User: The target is a host attachment family protein from Hyphomonas sp., possibly just one domain of it: MKLKTGTWVLVADGGRGIIFENEGTAAAPKLKIVRDYDEPHARNSDLGEDKPPRAFSPADGRRASLEGTDLHQVAEDRFINRIAHDLSEAAARNAFRELVVAASPNALGTFRKAARAELSDRVVIWLDKDLTKHPVAGITAAVIKALEDSTSG
The starting binder is this 71-residue minibinder: SEEEAELARERIRLIDELLEVLLAELQEHGGPGARSSREFREARSAYERLQDDDSAESFEYARRVLREARQ

Modelled complex:
Amino acid sequence: MKLKTGTWVLVADGGRGIIFENEGTAAAPKLKIVRDYDEPHARNSDLGEDKPPRAFSPADGRRASLEGTDLHQVAEDRFINRIAHDLSEAAARNAFRELVVAASPNALGTFRKAARAELSDRVVIWLDKDLTKHPVAGITAAVIKALEDSTSG
Amino acid sequence: SEEEAELARERIRLIDELLEVLLAELQEHGGPGARSSREFREARSAYERLQDDDSAESFEYARRVLREARQ
């Protein structure tokens, strides 16, 4: 398979998402950012940290730690569901025909559940890799390699 | 179709509201309270159902959970 002109690429983890479009050719790809997501509320807990310190009260710190993990996970789910919805709307507008998805394990799982058949049918490769911290050249190389390793094209 | 687009918008609205209920419960109570645990469990169940299917039953369950959470 090749990275066709007009193909979209999502790279995501639980608090960062970037959507690219290949504005180049398959032989000379050129990923351009279409949308950049950063979820400060999932990582900044101003909403959760406004509560009085008394809400921490148990001497058992394990309970407080578990609650912080749940809050983070729920915020991440909300973030990923928003991205999936935006992509579903873009697909309905025919903004792209094919999608590559690269995400960290938890974000990938949430995204796959949120992506309905119309959107998931456009996904040509699911990469279980967090590429959000890679430069565009690295993302491009990883996507090309994954598509070349796929023989279903 | 416009009907399919409307259902998709409704689904994301319900999911966003259900996840907001979950966030609010976690922030407000910080631990298991009987009433807080029930609202949390129901909102999570409704969210998980909507992740798994688009049935009218799943939409109605989510709406019921949200109405009860607003009381």
How does it sit?

Reply: Mainly along its first helix. Binder Ile12, Ile15, Leu19, Leu22, Leu23 and Leu26 lie against a helical stretch of the target from Asp70 to His85, and binder Asp16 forms salt bridges with target Arg78 and Arg82. From the third helix, Tyr47 hydrogen-bonds to target Asp77, while binder Arg11, Gln51 and Asp54 gather around the target's Arg116 loop. All structures and binding outcomes here are computed, with no experiment behind them.

User: Does p.Arg9Gly/p.Tyr47Gln reduce the binder's predicted affinity?

Reply: Yes, sharply, and no reliable pose emerges. Binder Arg9 only grazes target Glu89, whereas Tyr47 both packs against and hydrogen-bonds to target Asp77. Glycine may loosen the helix and glutamine lacks the ring, but either edit could be responsible.

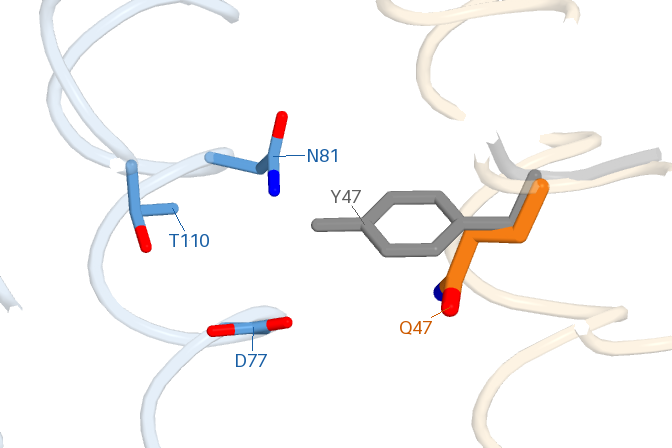
p.Tyr47Gln overlaid on the earlier pose near target Asp77 and Asn81, with the old side chain gray, the new one orange and target residues blue. These views use one predicted model apiece and draw its polar contacts as dashes; some don't hold up in repeat predictions, and the text doesn't count them.

User: Label p.Leu19Val as a predicted gain, loss or neutral for binding.

Reply: A large loss, with no dependable pose. Binder Leu19 rests on target Val74, Asp77 and Arg78. Valine is shorter and less suited to a helix, so it probably fills that space poorly.

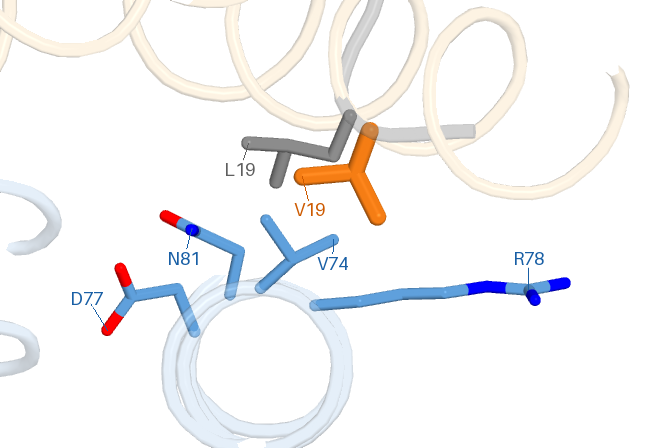
p.Leu19Val beside target Val74, Asp77 and Arg78.

User: Does predicted binding get worse or better with p.Gly30Asp?

Reply: Much worse, and the placement becomes uncertain. Binder Gly30, in a loop, just brushes target Glu67. Aspartate might repel that acid or strain a turn that needs glycine's flexibility.

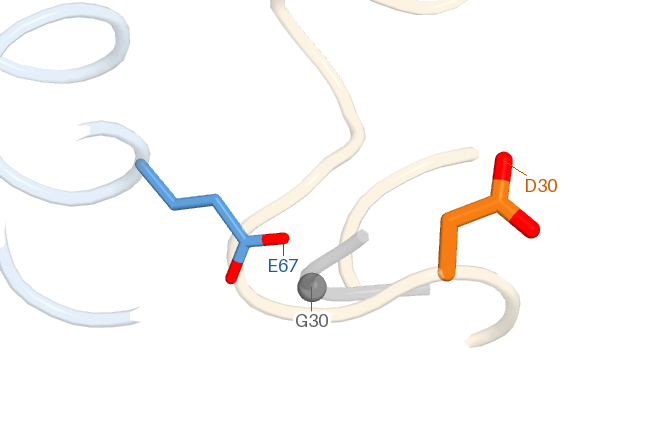
p.Gly30Asp overlaid on the earlier pose near target Glu67.

User: After p.Ala8Glu/p.Gln51Met, is the binder predicted to attach better?

Reply: Yes, and this variant becomes the baseline. Binder Ala8 has no stable contact, but Glu8 lies against target Arg116. Met51 keeps glutamine's packing on target Lys113 and backbone hydrogen bond to Arg116, and adds Asn81, Thr110 and Ala114. Binder Leu26 also gains target Val74. Both an acid near arginine and a flexible nonpolar chain in that patch make sense, so the credit cannot be assigned.

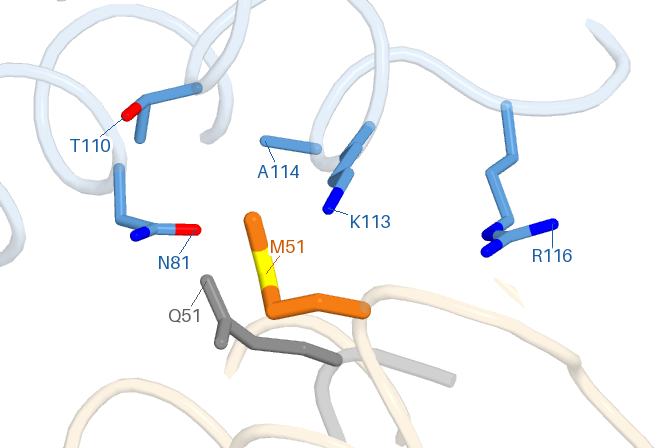
p.Gln51Met among target Asn81, Thr110, Lys113, Ala114 and Arg116.

User: Does p.Leu19Tyr weaken predicted binding?

Reply: Yes, greatly, leaving no trustworthy pose. In this baseline, binder Leu19 packs against target Asp77 and Arg78, where a rigid ring is probably too bulky.

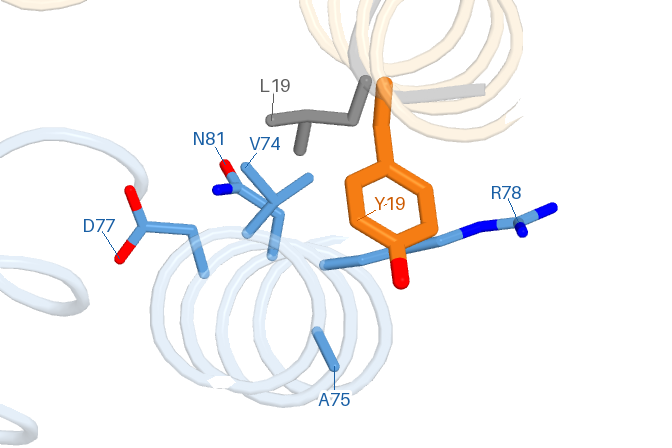
p.Leu19Tyr overlaid on the earlier pose near target Val74, Asp77 and Arg78.

User: Is p.Arg11Val/p.Glu20Met a predicted gain, loss or neutral?

Reply: A heavy loss, without a settled pose. Binder Arg11 hydrogen-bonds to the backbone of target Ala114 and packs on Arg116 despite their like charges. Binder Glu20 forms a salt bridge with target Arg78. Neither replacement can make those polar bonds, so both may contribute.

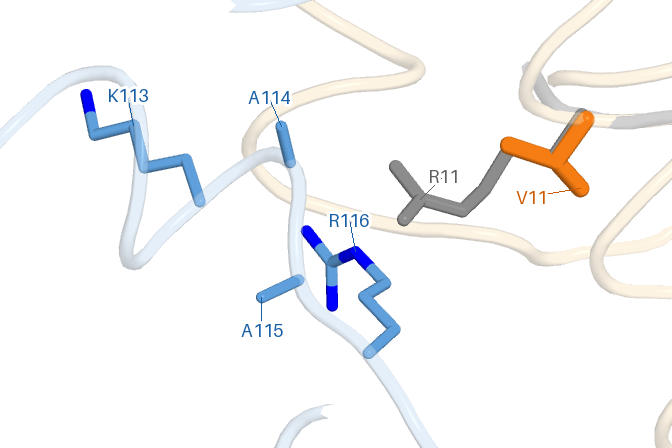
p.Arg11Val overlaid on the earlier pose near target Ala114 and Arg116.

User: Is binding expected to get worse or better with p.Glu28Asp/p.Asp53Leu?

Reply: Most likely neither, so the baseline stays. Binder position 28 has no lasting target contact with either acid, and position 53 only skims target Arg116 as aspartate or leucine. Both appear peripheral.

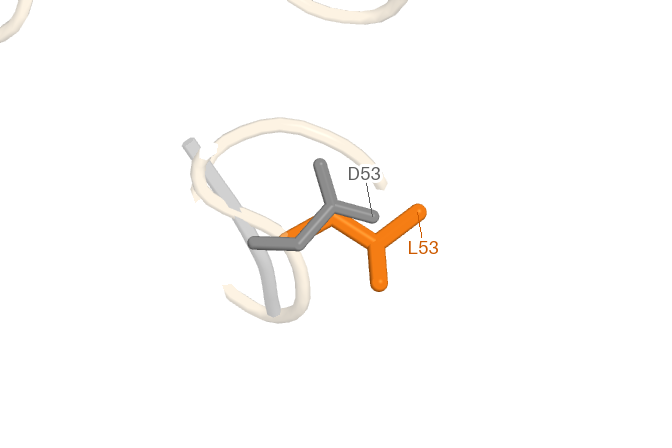
p.Asp53Leu with the old binder overlaid on the new pose and no target residue close enough to draw.

User: With p.Arg11Tyr, does the modelled binder attach better?

Reply: No, far less well, and it has no convincing pose. Tyrosine removes the like charge beside target Arg116, but presumably cannot reproduce arginine's hydrogen bond to the Ala114 backbone.

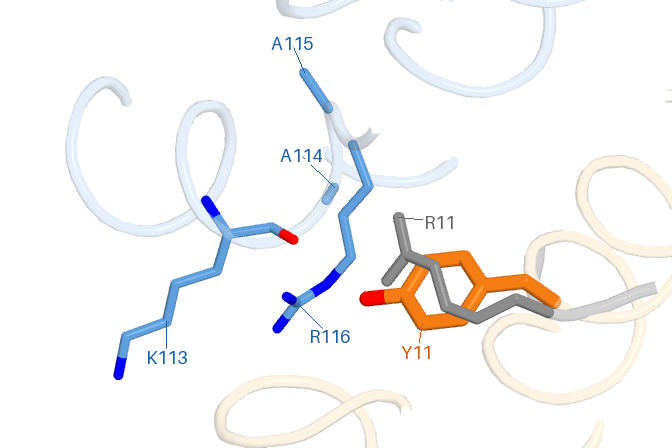
p.Arg11Tyr overlaid on the earlier pose near target Ala114 and Arg116.

User: Does p.Leu19Trp/p.Asp53Ser lower the predicted affinity?

Reply: Yes, steeply, with no reliable placement. Tryptophan probably crowds Leu19's spot against target Asp77 and Arg78. Binder Asp53 hardly meets target Arg116 and has already tolerated leucine, so tryptophan is the likelier cause, though it is not isolated.

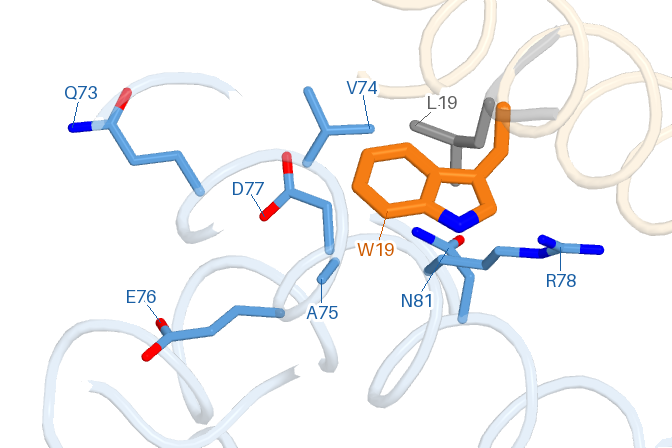
p.Leu19Trp overlaid on the earlier pose near target Val74, Asp77 and Arg78.

User: How would you label p.Leu19Ala: predicted gain, loss or neutral?

Reply: A large loss, again with no clear pose. Alanine suits helices but likely leaves a gap against target Asp77 and Arg78. Since smaller and larger residues both fare badly, the site seems to need leucine's size and shape.

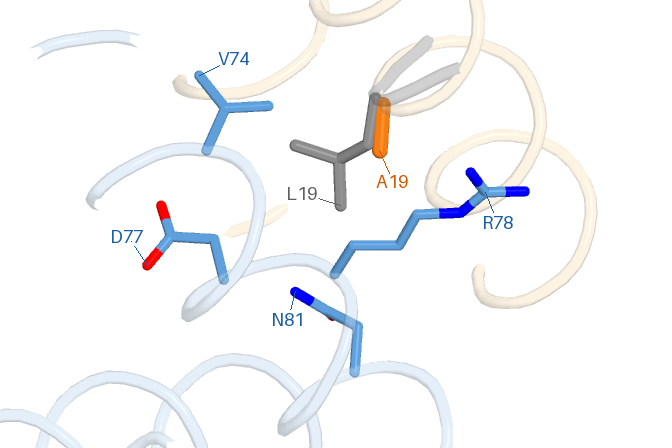
p.Leu19Ala overlaid on the earlier pose near target Val74, Asp77 and Arg78.

User: Does p.Arg11Glu make computed binding worse or better?

Reply: Far worse, and the pose is unresolved. An acid might seem a good partner for target Arg116, but glutamate cannot donate a hydrogen bond to the Ala114 backbone. Arginine's reach and donor groups apparently outweigh the charge repulsion.

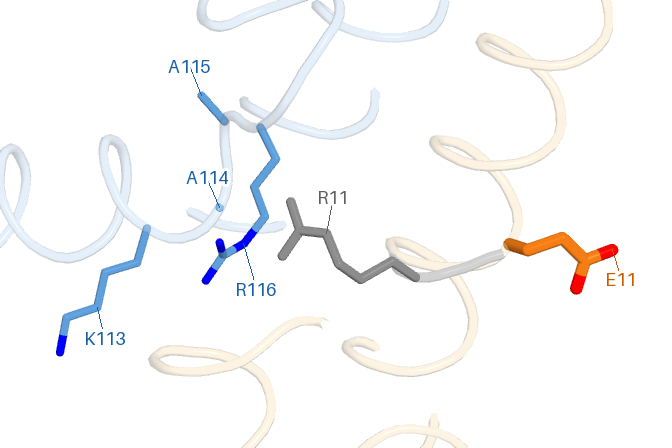
p.Arg11Glu overlaid on the earlier pose near target Ala114 and Arg116.

User: Is the binder expected to attach better after p.Asp16Glu?

Reply: Yes, and this is the new baseline. Binder Asp16 has a salt bridge with target Arg78, while Glu16, in a shifted pose, only grazes His85. These contacts do not explain the gain, though glutamate's greater preference for helices may help.

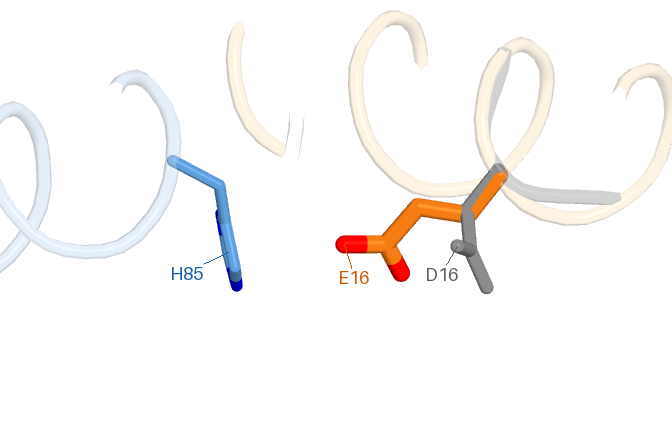
p.Asp16Glu near target His85, with the old binder overlaid on the new pose.

User: Does p.Glu16Ser reduce predicted affinity?

Reply: Yes, plainly. Binder position 16 trades a faint contact with target His85 for one with Asn81, which explains little. Serine, like aspartate, is shorter and less helix-friendly than glutamate, which could account for both trailing it.

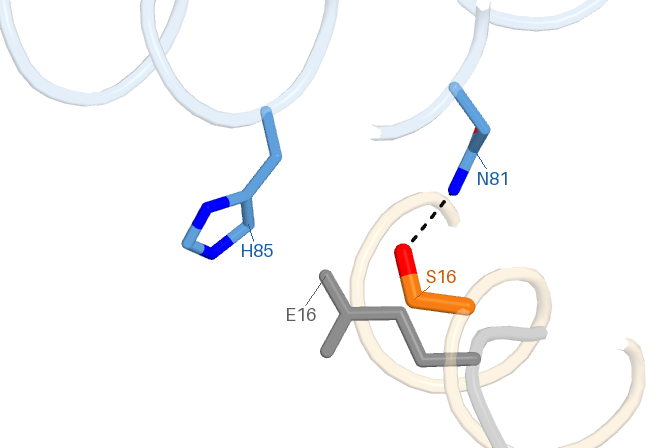
p.Glu16Ser beside target Asn81 and His85.

User: Gain, loss or neutral: what is predicted for p.Leu7Phe/p.Leu26Phe?

Reply: A large loss. Binder position 7 makes no steady target contact either way. Leu26 packs on target Leu71 and Val74, whereas Phe26 meets Asp70 and Leu71 in a shifted pose. The ring may fit that nonpolar patch poorly, although Phe7 could also disturb the binder.

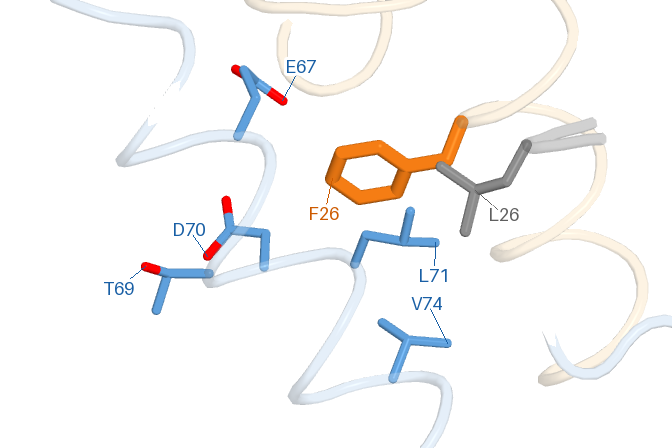
p.Leu26Phe beside target Asp70, Leu71 and Val74.

User: Is predicted binding worse or better with p.Arg11Tyr/p.Glu20Phe?

Reply: Much worse, with no credible pose. The edits remove Arg11's packing on target Arg116 and Glu20's salt bridge with target Arg78. Tyr11 alone is very costly in an earlier baseline, so this says little about Phe20.

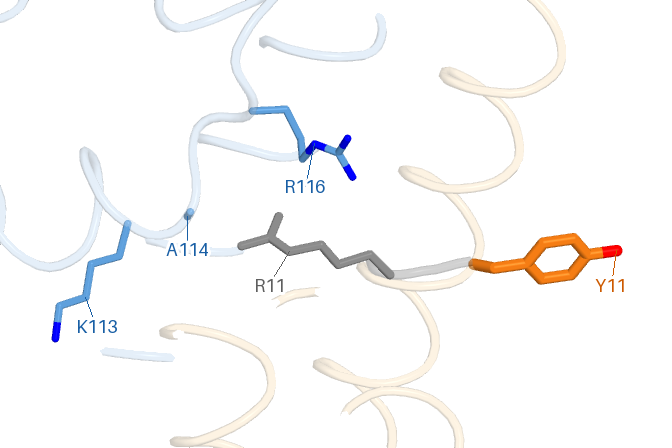
p.Arg11Tyr overlaid on the earlier pose near target Lys113, Ala114 and Arg116.

User: Does the modelled binder attach better after p.Glu4Leu/p.Arg44Leu?

Reply: No, far less well. Binder Glu4 sits near the like-charged target Glu118, and Leu4 just brushes Ala117. Binder Arg44 lightly touches target Glu67, Gly68 and Thr69, while Leu44 has no stable contact. Such light contacts do not account for so large a drop.

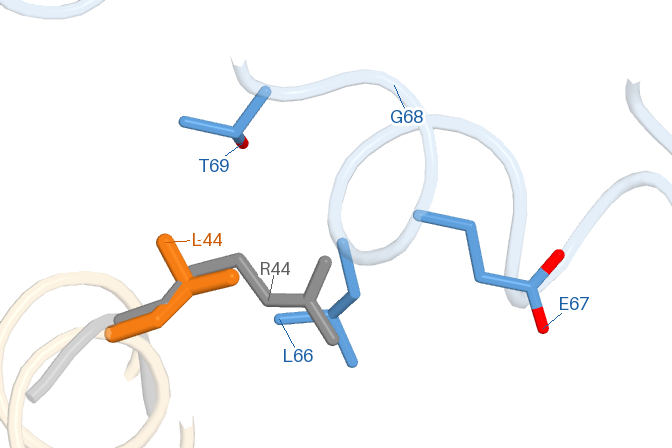
p.Arg44Leu near target Glu67, Gly68 and Thr69.

User: Does p.Tyr47Pro cut the predicted affinity?

Reply: Yes, severely. Binder Tyr47 hydrogen-bonds to target Asp77 and Asn81 and packs on Asp77, and proline keeps none of this. The pose shifts, and binder Asp52 and Asp54 lose their salt bridges to target Lys113 and Arg116. Proline probably distorts the third helix too.

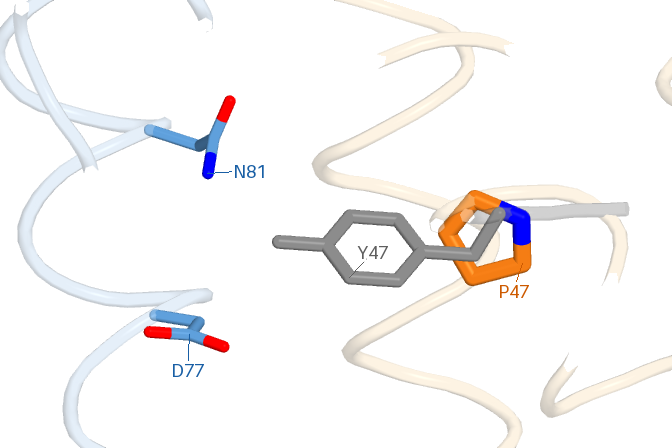
p.Tyr47Pro near target Asp77 and Asn81.

User: Classify p.Leu26Gln as a predicted gain, loss or neutral.

Reply: A large loss. In place of leucine's contacts with target Leu71 and Val74, Gln26 meets target Lys51 and Leu71. The pose moves, bringing binder Phe40 onto Leu71 as well. Like Phe26, glutamine loses Val74, suggesting that this patch prefers a branched aliphatic chain.

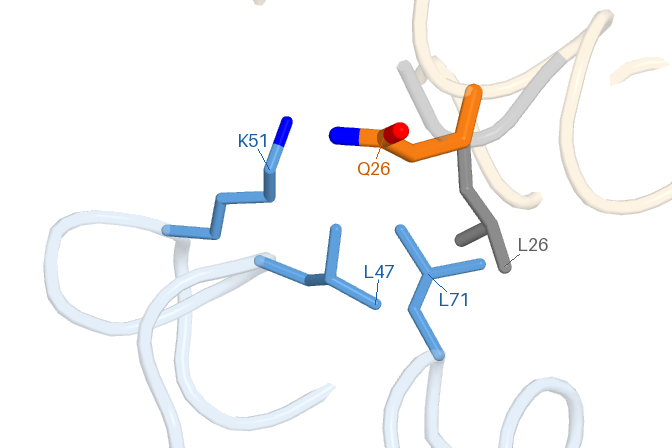
p.Leu26Gln near target Lys51 and Leu71, with the old binder overlaid on the new pose.

User: Does predicted binding get worse or better with p.Ile12Phe?

Reply: Better, so it becomes the baseline. Binder Ile12 packs only on target His85, while Phe12 spreads across Asn81, Arg82 and His85. A flat ring plausibly suits the histidine and arginine surfaces. The pose also shifts, and binder Arg35 gains a salt bridge with target Asp70.

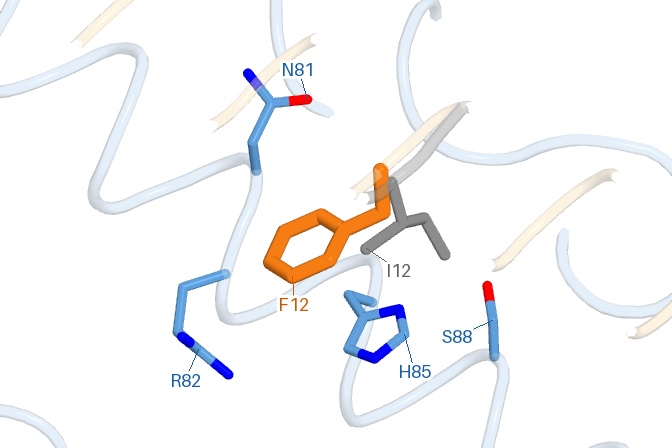
p.Ile12Phe among target Asn81, Arg82 and His85.

User: Which design comes out best overall?

Reply: The one carrying p.Ala8Glu/p.Ile12Phe/p.Asp16Glu/p.Gln51Met: SEEEAELERERFRLIEELLEVLLAELQEHGGPGARSSREFREARSAYERLMDDDSAESFEYARRVLREARQ
It is predicted to bind far better than the starting design, with a confidently modelled interface.

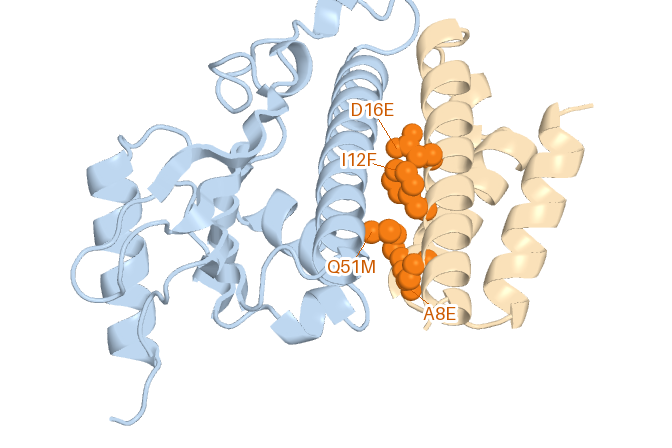
The whole final complex, with the target pale blue, the binder pale orange and side chains that differ from the start as orange spheres.

User: What does this target want from a binder?

Reply: The predictions favor a nonpolar stripe on the binder's first helix: an aromatic ring at 12 against target Asn81, Arg82 and His85, leucine at 19 against Val74, Asp77 and Arg78, and leucine at 26 against Asp70 and Leu71. Binder Ile15, Leu22 and Leu23 complete it, though no variant tests them. Beside it they favor glutamate at 16, which in the final design joins Glu20 in pairing with target Arg78.

They also favor binder Arg11, hydrogen-bonded to the backbone of target Lys113 and Ala114, and Tyr47, bonded to target Asp77 and Asn81. Binder Met51 packs nearby, though its benefit is seen only together with Glu8. Salt bridges line the edges, from binder Arg9, Arg35, Asp52 and Asp54 to target Glu89, Asp70, Lys113 and Arg116, respectively.

The predictions argue against resizing Leu19, replacing Arg11 merely to relieve charge repulsion, or giving the binder serine at 16, glutamine at 26, aspartate at 30 or proline at 47. Even lightly contacting positions call for care, since some edits there bring large predicted losses.